Engineer: The target is an NADPH-dependent FMN reductase-like domain-containing protein from Erysipelotrichales, possibly just one domain of it. How does the starting minibinder sit on it?

Target: MMELVLNDTMYRYQPKHSQTLVDIRTMKLRGCLGCGACTEKKEYAGRCALQDDMQTLYPMIAKCERLVFICKLRYGCCSTKCKCILDRMAVLGQQEYIIRNKELMKRGWKTPLQEIAFFIPGEPSLKEKQVFQEWLQEVHGIIAGTRMSVTYLSKETAL

Starting design: MSLEEMAKEVKKAAKEGDEDKAYELLRDFLIASFRSVYEGKGEEAYKLLEEILEAREKKFGRN

Analyst: All structures and binding effects here come from a prediction model, not from laboratory experiments. The binder lies on its second and third helices. From helix 2, Tyr23, Leu30 and Phe34 cover a stretch including target Tyr75, Cys77, Trp135 and Ile142, while Asp20, Arg27 and Arg35 form salt bridges. From helix 3, Tyr46 nestles among target Gly31, Cys32, Lys83 and Cys84, and Leu53 rests on the target's Arg74–Cys77 loop. This design is our first reference.

Engineer: What does G42M do, in helix 3?

Analyst: Predicted binding is about the same, so the reference stays. Glycine only grazes target Cys32 and Leu33, whereas methionine lies against Cys32 and Gly34. Lost polar contacts, including binder Tyr46's backbone hydrogen bond to the target, may offset that gain.

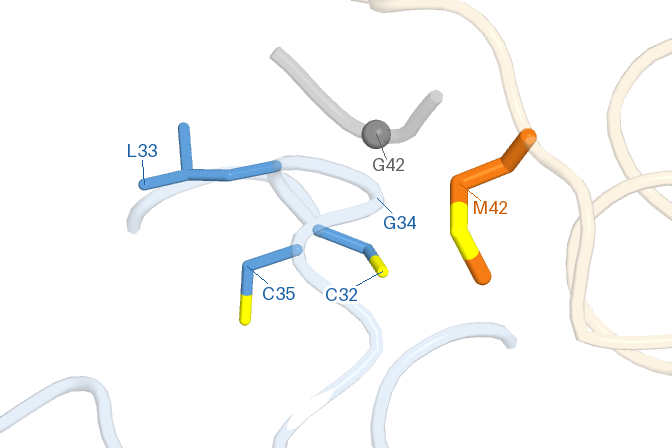
G42M near target Cys32, Leu33 and Gly34, with the old binder laid onto the new pose, the old side chain gray, the new orange and target residues blue. Dashes in these pictures mark polar contacts in a single prediction; a bond that most other predictions lack is treated as absent in the text.

Engineer: And R56F, further along that helix?

Analyst: This mutant is predicted to bind far more tightly and becomes the reference. Arginine both hydrogen-bonds to and leans on target Tyr75. Phenylalanine keeps only the packing, while binder Glu57 picks up a hydrogen bond to Tyr75. A rigid nonpolar ring probably suits that aromatic neighbor better than a flexible charged chain.

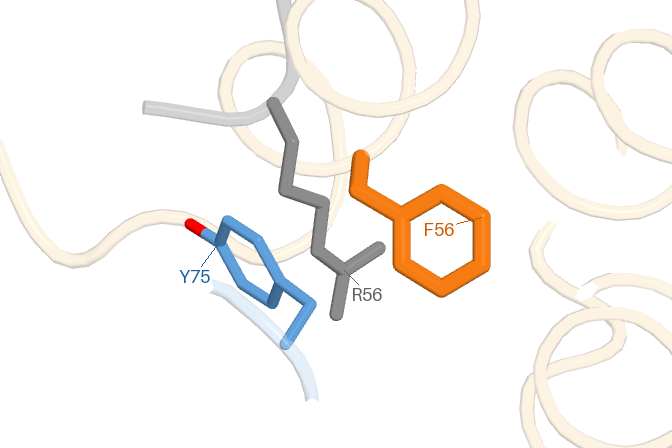
R56F beside target Tyr75.

Engineer: What about F34Y and Y38L in helix 2, I52V in helix 3 and R62Q in the tail?

Analyst: Together they outperform in silico, and all four carry forward. Tyr34 keeps phenylalanine's contacts with target Val139 and Ile142. Leu38 gives up target Cys32, Asp87 and Ala90 for Ile142, a natural hydrophobic partner, and binder Gly42 gains a backbone hydrogen bond to target Leu33. Positions 52 and 62 have no lasting contact before or after. No single mutation can be credited.

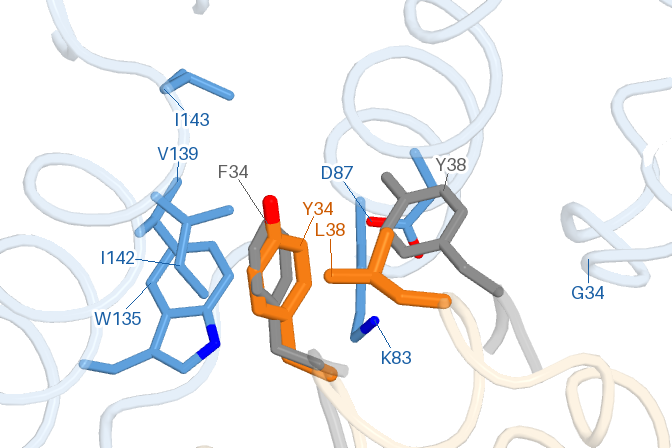
F34Y and Y38L with target Asp87, Val139 and Ile142.

Engineer: How do L26M and L30Y in helix 2 fare with F56V?

Analyst: The mutant is far inferior by the score. Met26 and Val56 still touch target Tyr75, and Tyr30 keeps target Cys77 and Trp135 while adding a hydrogen bond to the Arg74 backbone. The contacts hardly explain the drop, though valine may cover Tyr75 less well than a ring.

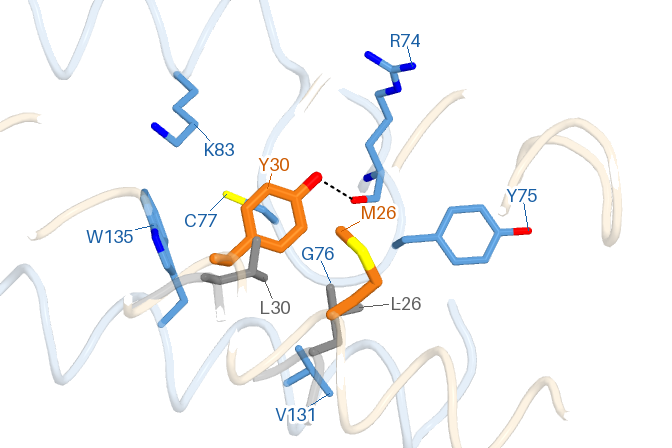
L30Y and L26M with target Arg74, Tyr75, Cys77 and Trp135.

Engineer: What happens with L53V alone, in helix 3?

Analyst: It is expected to be a weaker binder. Leucine spans target Arg74, Tyr75 and Cys77, but the shorter valine misses Cys77, and binder Leu49 loses it too. Leucine's reach appears to matter.

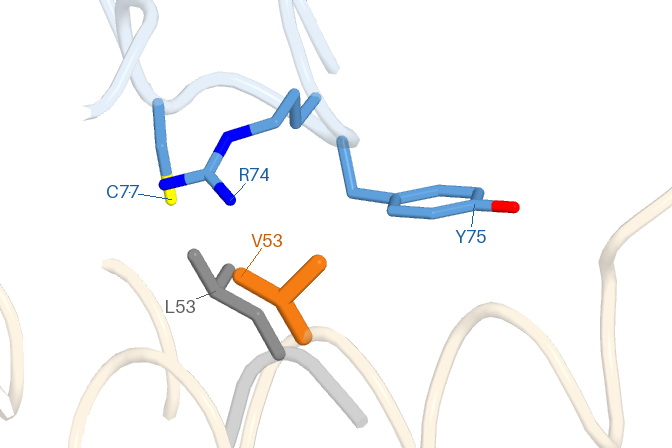
L53V against target Arg74, Tyr75 and Cys77.

Engineer: Take E19D and D20S in helix 2, K41I in the following loop, and Y46Q in helix 3.

Analyst: That mutant is much less likely to bind, by the model. Tyr46 fills its pocket and hydrogen-bonds to target Asp87 and the Cys32 backbone, while glutamine merely brushes target Thr80. Asp19 and Ser20 give up packing and a salt bridge with target Lys127, and Ile41 makes no stable contact. The emptied pocket is a likely cause, but is not isolated.

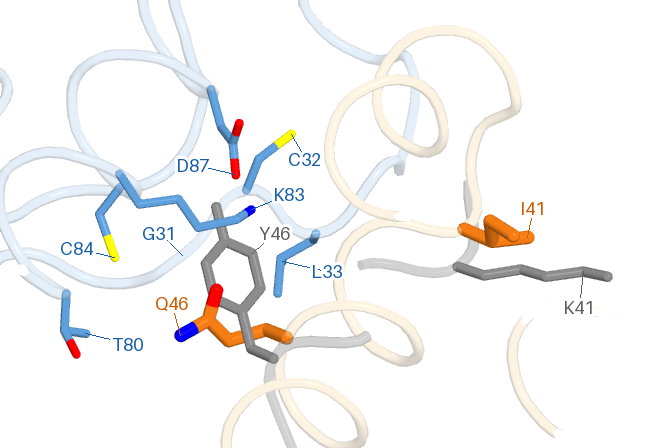
Y46Q and K41I with target Cys32, Leu33, Thr80 and Asp87.

Engineer: And L30W by itself?

Analyst: It underperforms in silico. Tryptophan keeps leucine's partners, target Cys77 and Trp135, and adds Cys78 and Lys83. However, binder Tyr23 loses target Glu128 and Val131, and binder Leu49 loses Cys77. The bulky ring seems to gain contacts at its neighbors' expense.

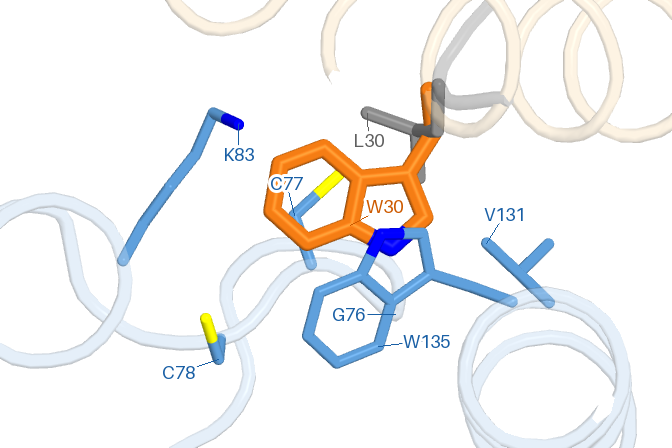
L30W among target Cys77, Cys78, Lys83 and Trp135.

Engineer: What of V37I in helix 2, with G42W and L53Y?

Analyst: Predicted binding is far weaker. Ile37 loses valine's hold on target Cys32 and Asp87. Trp42 covers that patch but forfeits glycine's backbone hydrogen bond to target Leu33, and Tyr53 misses target Cys77. Three larger side chains may be too much for these surfaces.

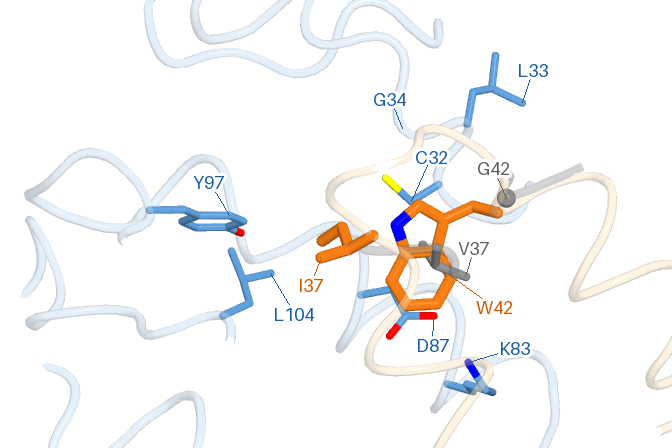
G42W and V37I near target Cys32, Leu33, Gly34 and Asp87.

Engineer: Does Y23W, in helix 2, change anything?

Analyst: It is about level by the score, so Tyr23 stays. Both rings lie against target Tyr75, Lys127, Glu128 and Val131, which suggests room for either large aromatic.

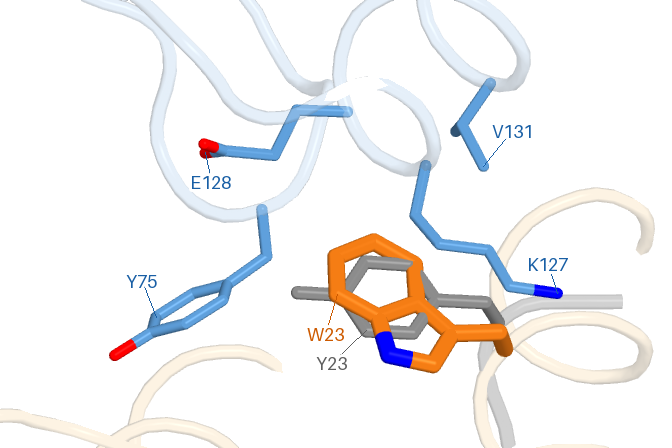
Y23W with target Tyr75, Lys127, Glu128 and Val131.

Engineer: And Y23F together with E50I and L53A in helix 3?

Analyst: This one is expected to be a much weaker binder. Phe23 loses target Tyr75 and Val131, Ile50 cannot make glutamate's salt bridge to target Arg74, and Ala53 retains only Arg74. Thinner coverage of the target's loop plausibly accounts for it.

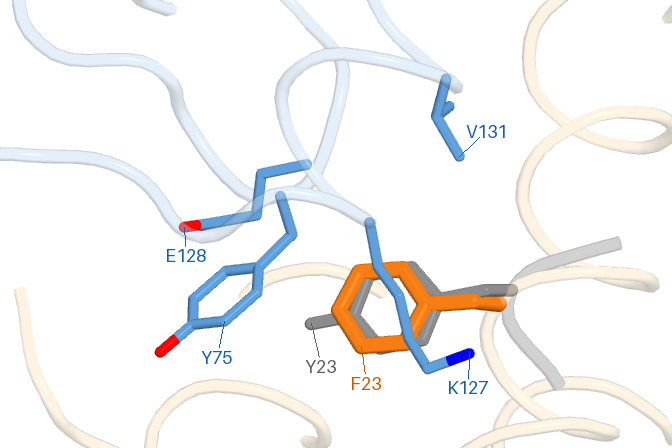
Y23F with target Tyr75, Lys127, Glu128 and Val131.

Engineer: How about E50S, E54V and E57N, all in helix 3?

Analyst: The mutant performs about equally in silico, and the reference is unchanged. Ser50 drops the salt bridge to target Arg74, Val54 loses a faint contact with it, and Asn57 preserves the hydrogen bond and packing with target Tyr75. That bridge looks dispensable, at least in this combination.

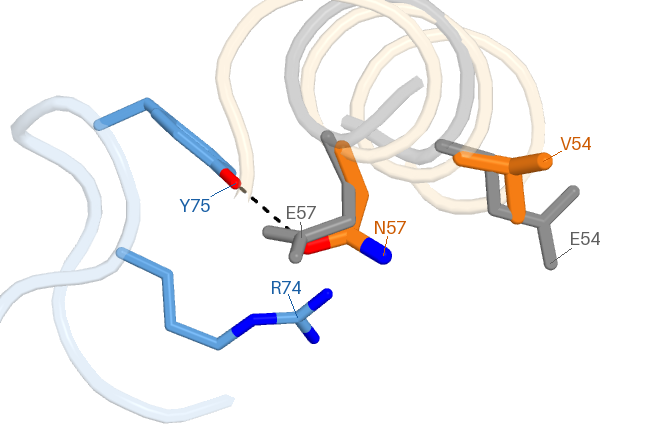
E57N and E54V near target Arg74 and Tyr75.

Engineer: What does L53H give?

Analyst: A design less likely to bind, by the model. Histidine touches target Arg74 but loses Tyr75 and Cys77. Its flat, polar ring probably fits this spot less well than leucine's hydrocarbon branch.

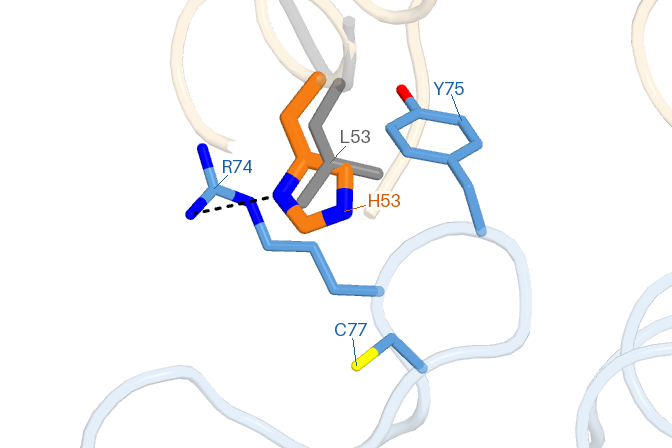
L53H against target Arg74, Tyr75 and Cys77.

Engineer: Consider L49T and E57Y in helix 3, with G61P in the tail.

Analyst: The mutant is superior by the score and becomes the reference. Thr49 largely withdraws from target Cys77 and Lys83. Tyr57 packs against target Tyr75 without glutamate's hydrogen bond, and Pro61, like glycine, only skims it. Binder Phe60 gains a backbone hydrogen bond to Tyr75, and binder Glu50 bonds to target Thr80. Another ring and a stiffer tail may help, but their effects cannot be separated.

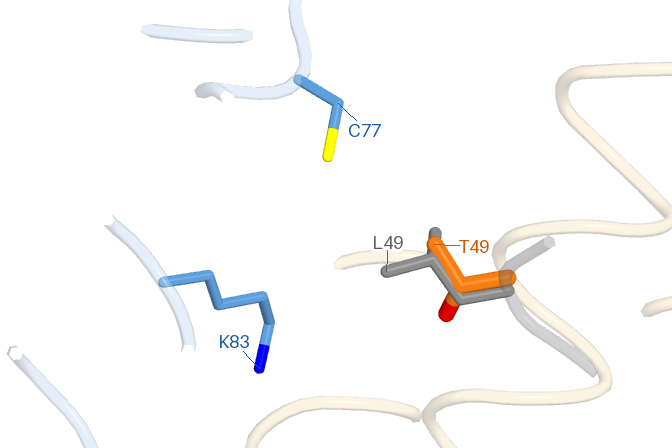
L49T near target Cys77 and Lys83.

Engineer: What about E19M, E50Y and L53T, plus F60S in the tail?

Analyst: They underperform by a wide margin in silico. The model cannot place this binder reliably, so its new contacts are unknown. The replaced residues include three that grip the target's Arg74–Cys77 loop, while Glu19 is marginal.

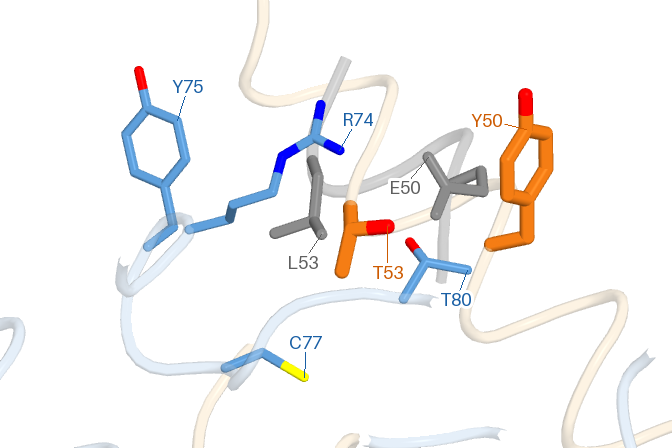
L53T and E50Y with target Arg74, Tyr75, Cys77 and Thr80.

Engineer: And E19W, D20N and Y46I, with G40W in the loop between the helices?

Analyst: The mutant is predicted to bind far more weakly. Trp19 reaches target Tyr75 and Trp40 reaches target Gly34 and Thr39, but Asn20 loses the salt bridge to target Lys127. Ile46 touches target Thr80, Lys83 and Cys84 with neither of tyrosine's hydrogen bonds. Extra packing at the edges apparently cannot compensate.

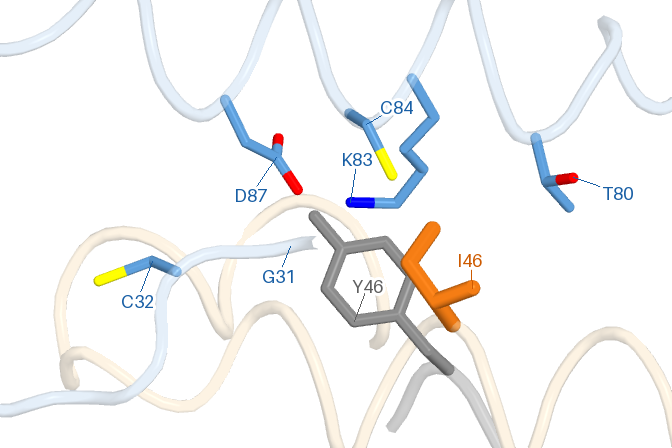
Y46I with target Cys32, Thr80, Lys83, Cys84 and Asp87.

Engineer: How do Y23R, Y34L, E50D and P61M do?

Analyst: By the score, they are far inferior. Arg23 loses target Tyr75 and Glu128 and puts a positive charge beside target Lys127. Leu34 keeps target Val139 and Ile142 and adds Glu138. Asp50 still bridges to target Arg74 but misses Thr80. Met61 contacts target Tyr75, while binder residues 60 and 62 let go of it. The loss of two aromatics and a looser tail are both possible causes.

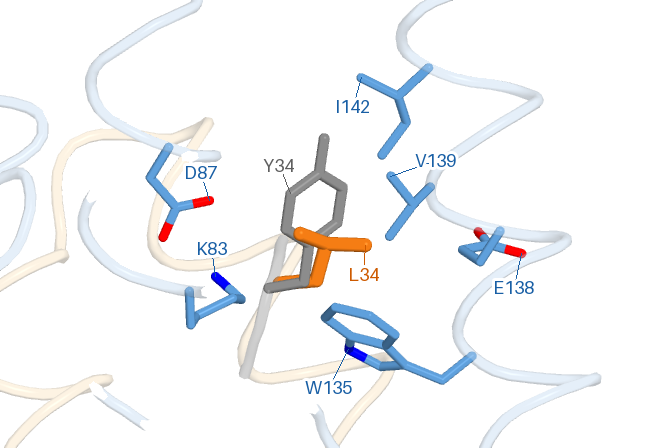
Y34L with target Glu138, Val139 and Ile142.

Engineer: What comes of E19D, L30A, E50A and L53I?

Analyst: This mutant is far less likely to bind, by the model, and no trustworthy pose emerges. In the reference, Leu30 and Leu53 both cover target Cys77, and Glu50 holds target Arg74 and Thr80. The alanines may leave gaps, though that cannot be checked.

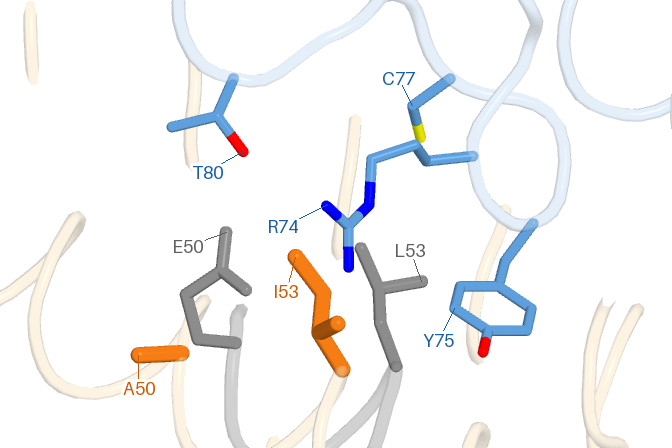
L53I and E50A with target Arg74, Tyr75, Cys77 and Thr80.

Engineer: And E19Q and R35S in helix 2, with Y46L and L53I?

Analyst: It is expected to be a weaker binder. Gln19 makes no stable contact, Ser35 loses the salt bridge to target Glu138, and Leu46 touches only target Thr80 and Lys83, without hydrogen bonds. Ile53 keeps all three of leucine's partners, so the contacts point more toward positions 35 and 46.

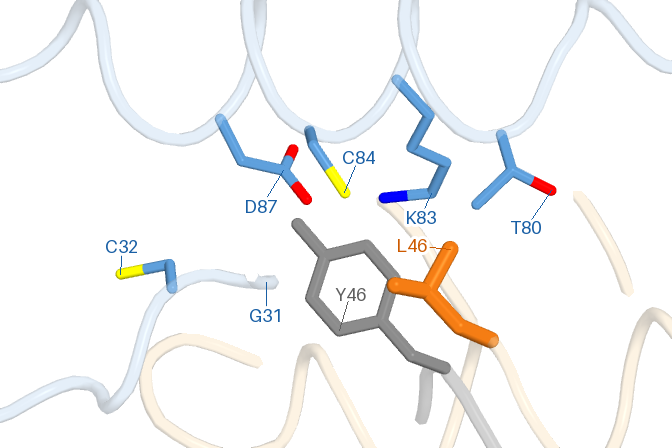
Y46L with target Cys32, Thr80, Lys83 and Asp87.

Engineer: Which design is best overall?

Analyst: The one carrying F34Y, Y38L, L49T, I52V, R56F, E57Y, G61P and R62Q. It is predicted to bind far more tightly than the starting design, with a confidently modelled interface.

Final design: MSLEEMAKEVKKAAKEGDEDKAYELLRDFLIASYRSVLEGKGEEAYKLTEEVLEAFYKKFPQN

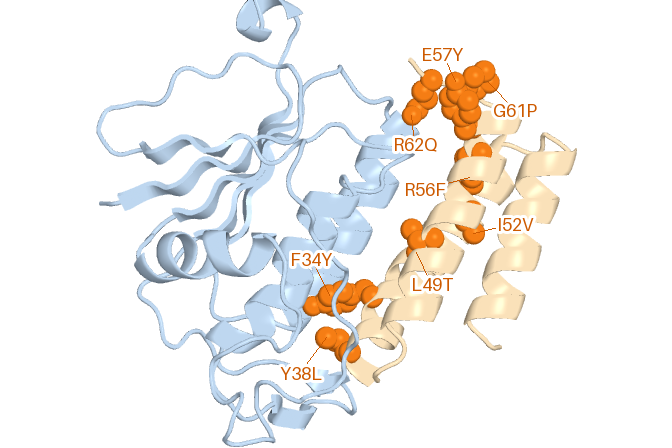
The final complex, with the target pale blue, the binder pale orange and side chains that differ from the start as orange spheres.

Engineer: So what does this target want from a binder?

Analyst: The predictions favor aromatic cover for target Tyr75, most clearly from Phe56, supported by Tyr57 and a tyrosine or tryptophan at binder position 23. They favor leucines at 30 and 53 against target Cys77, and Tyr46 packed and hydrogen-bonded between target Cys32 and Asp87, although Tyr46 is only ever replaced alongside other mutations. Tyr34 and Leu38 supply hydrophobic contact with target Ile142. Salt bridges from Asp20, Arg27, Arg35 and Glu50 complete the interface, with Glu50's apparently optional.

They argue against tryptophan at 30, a shorter or polar side chain at 53, a non-aromatic residue at 46, and bulk that adds contacts while disturbing its neighbors.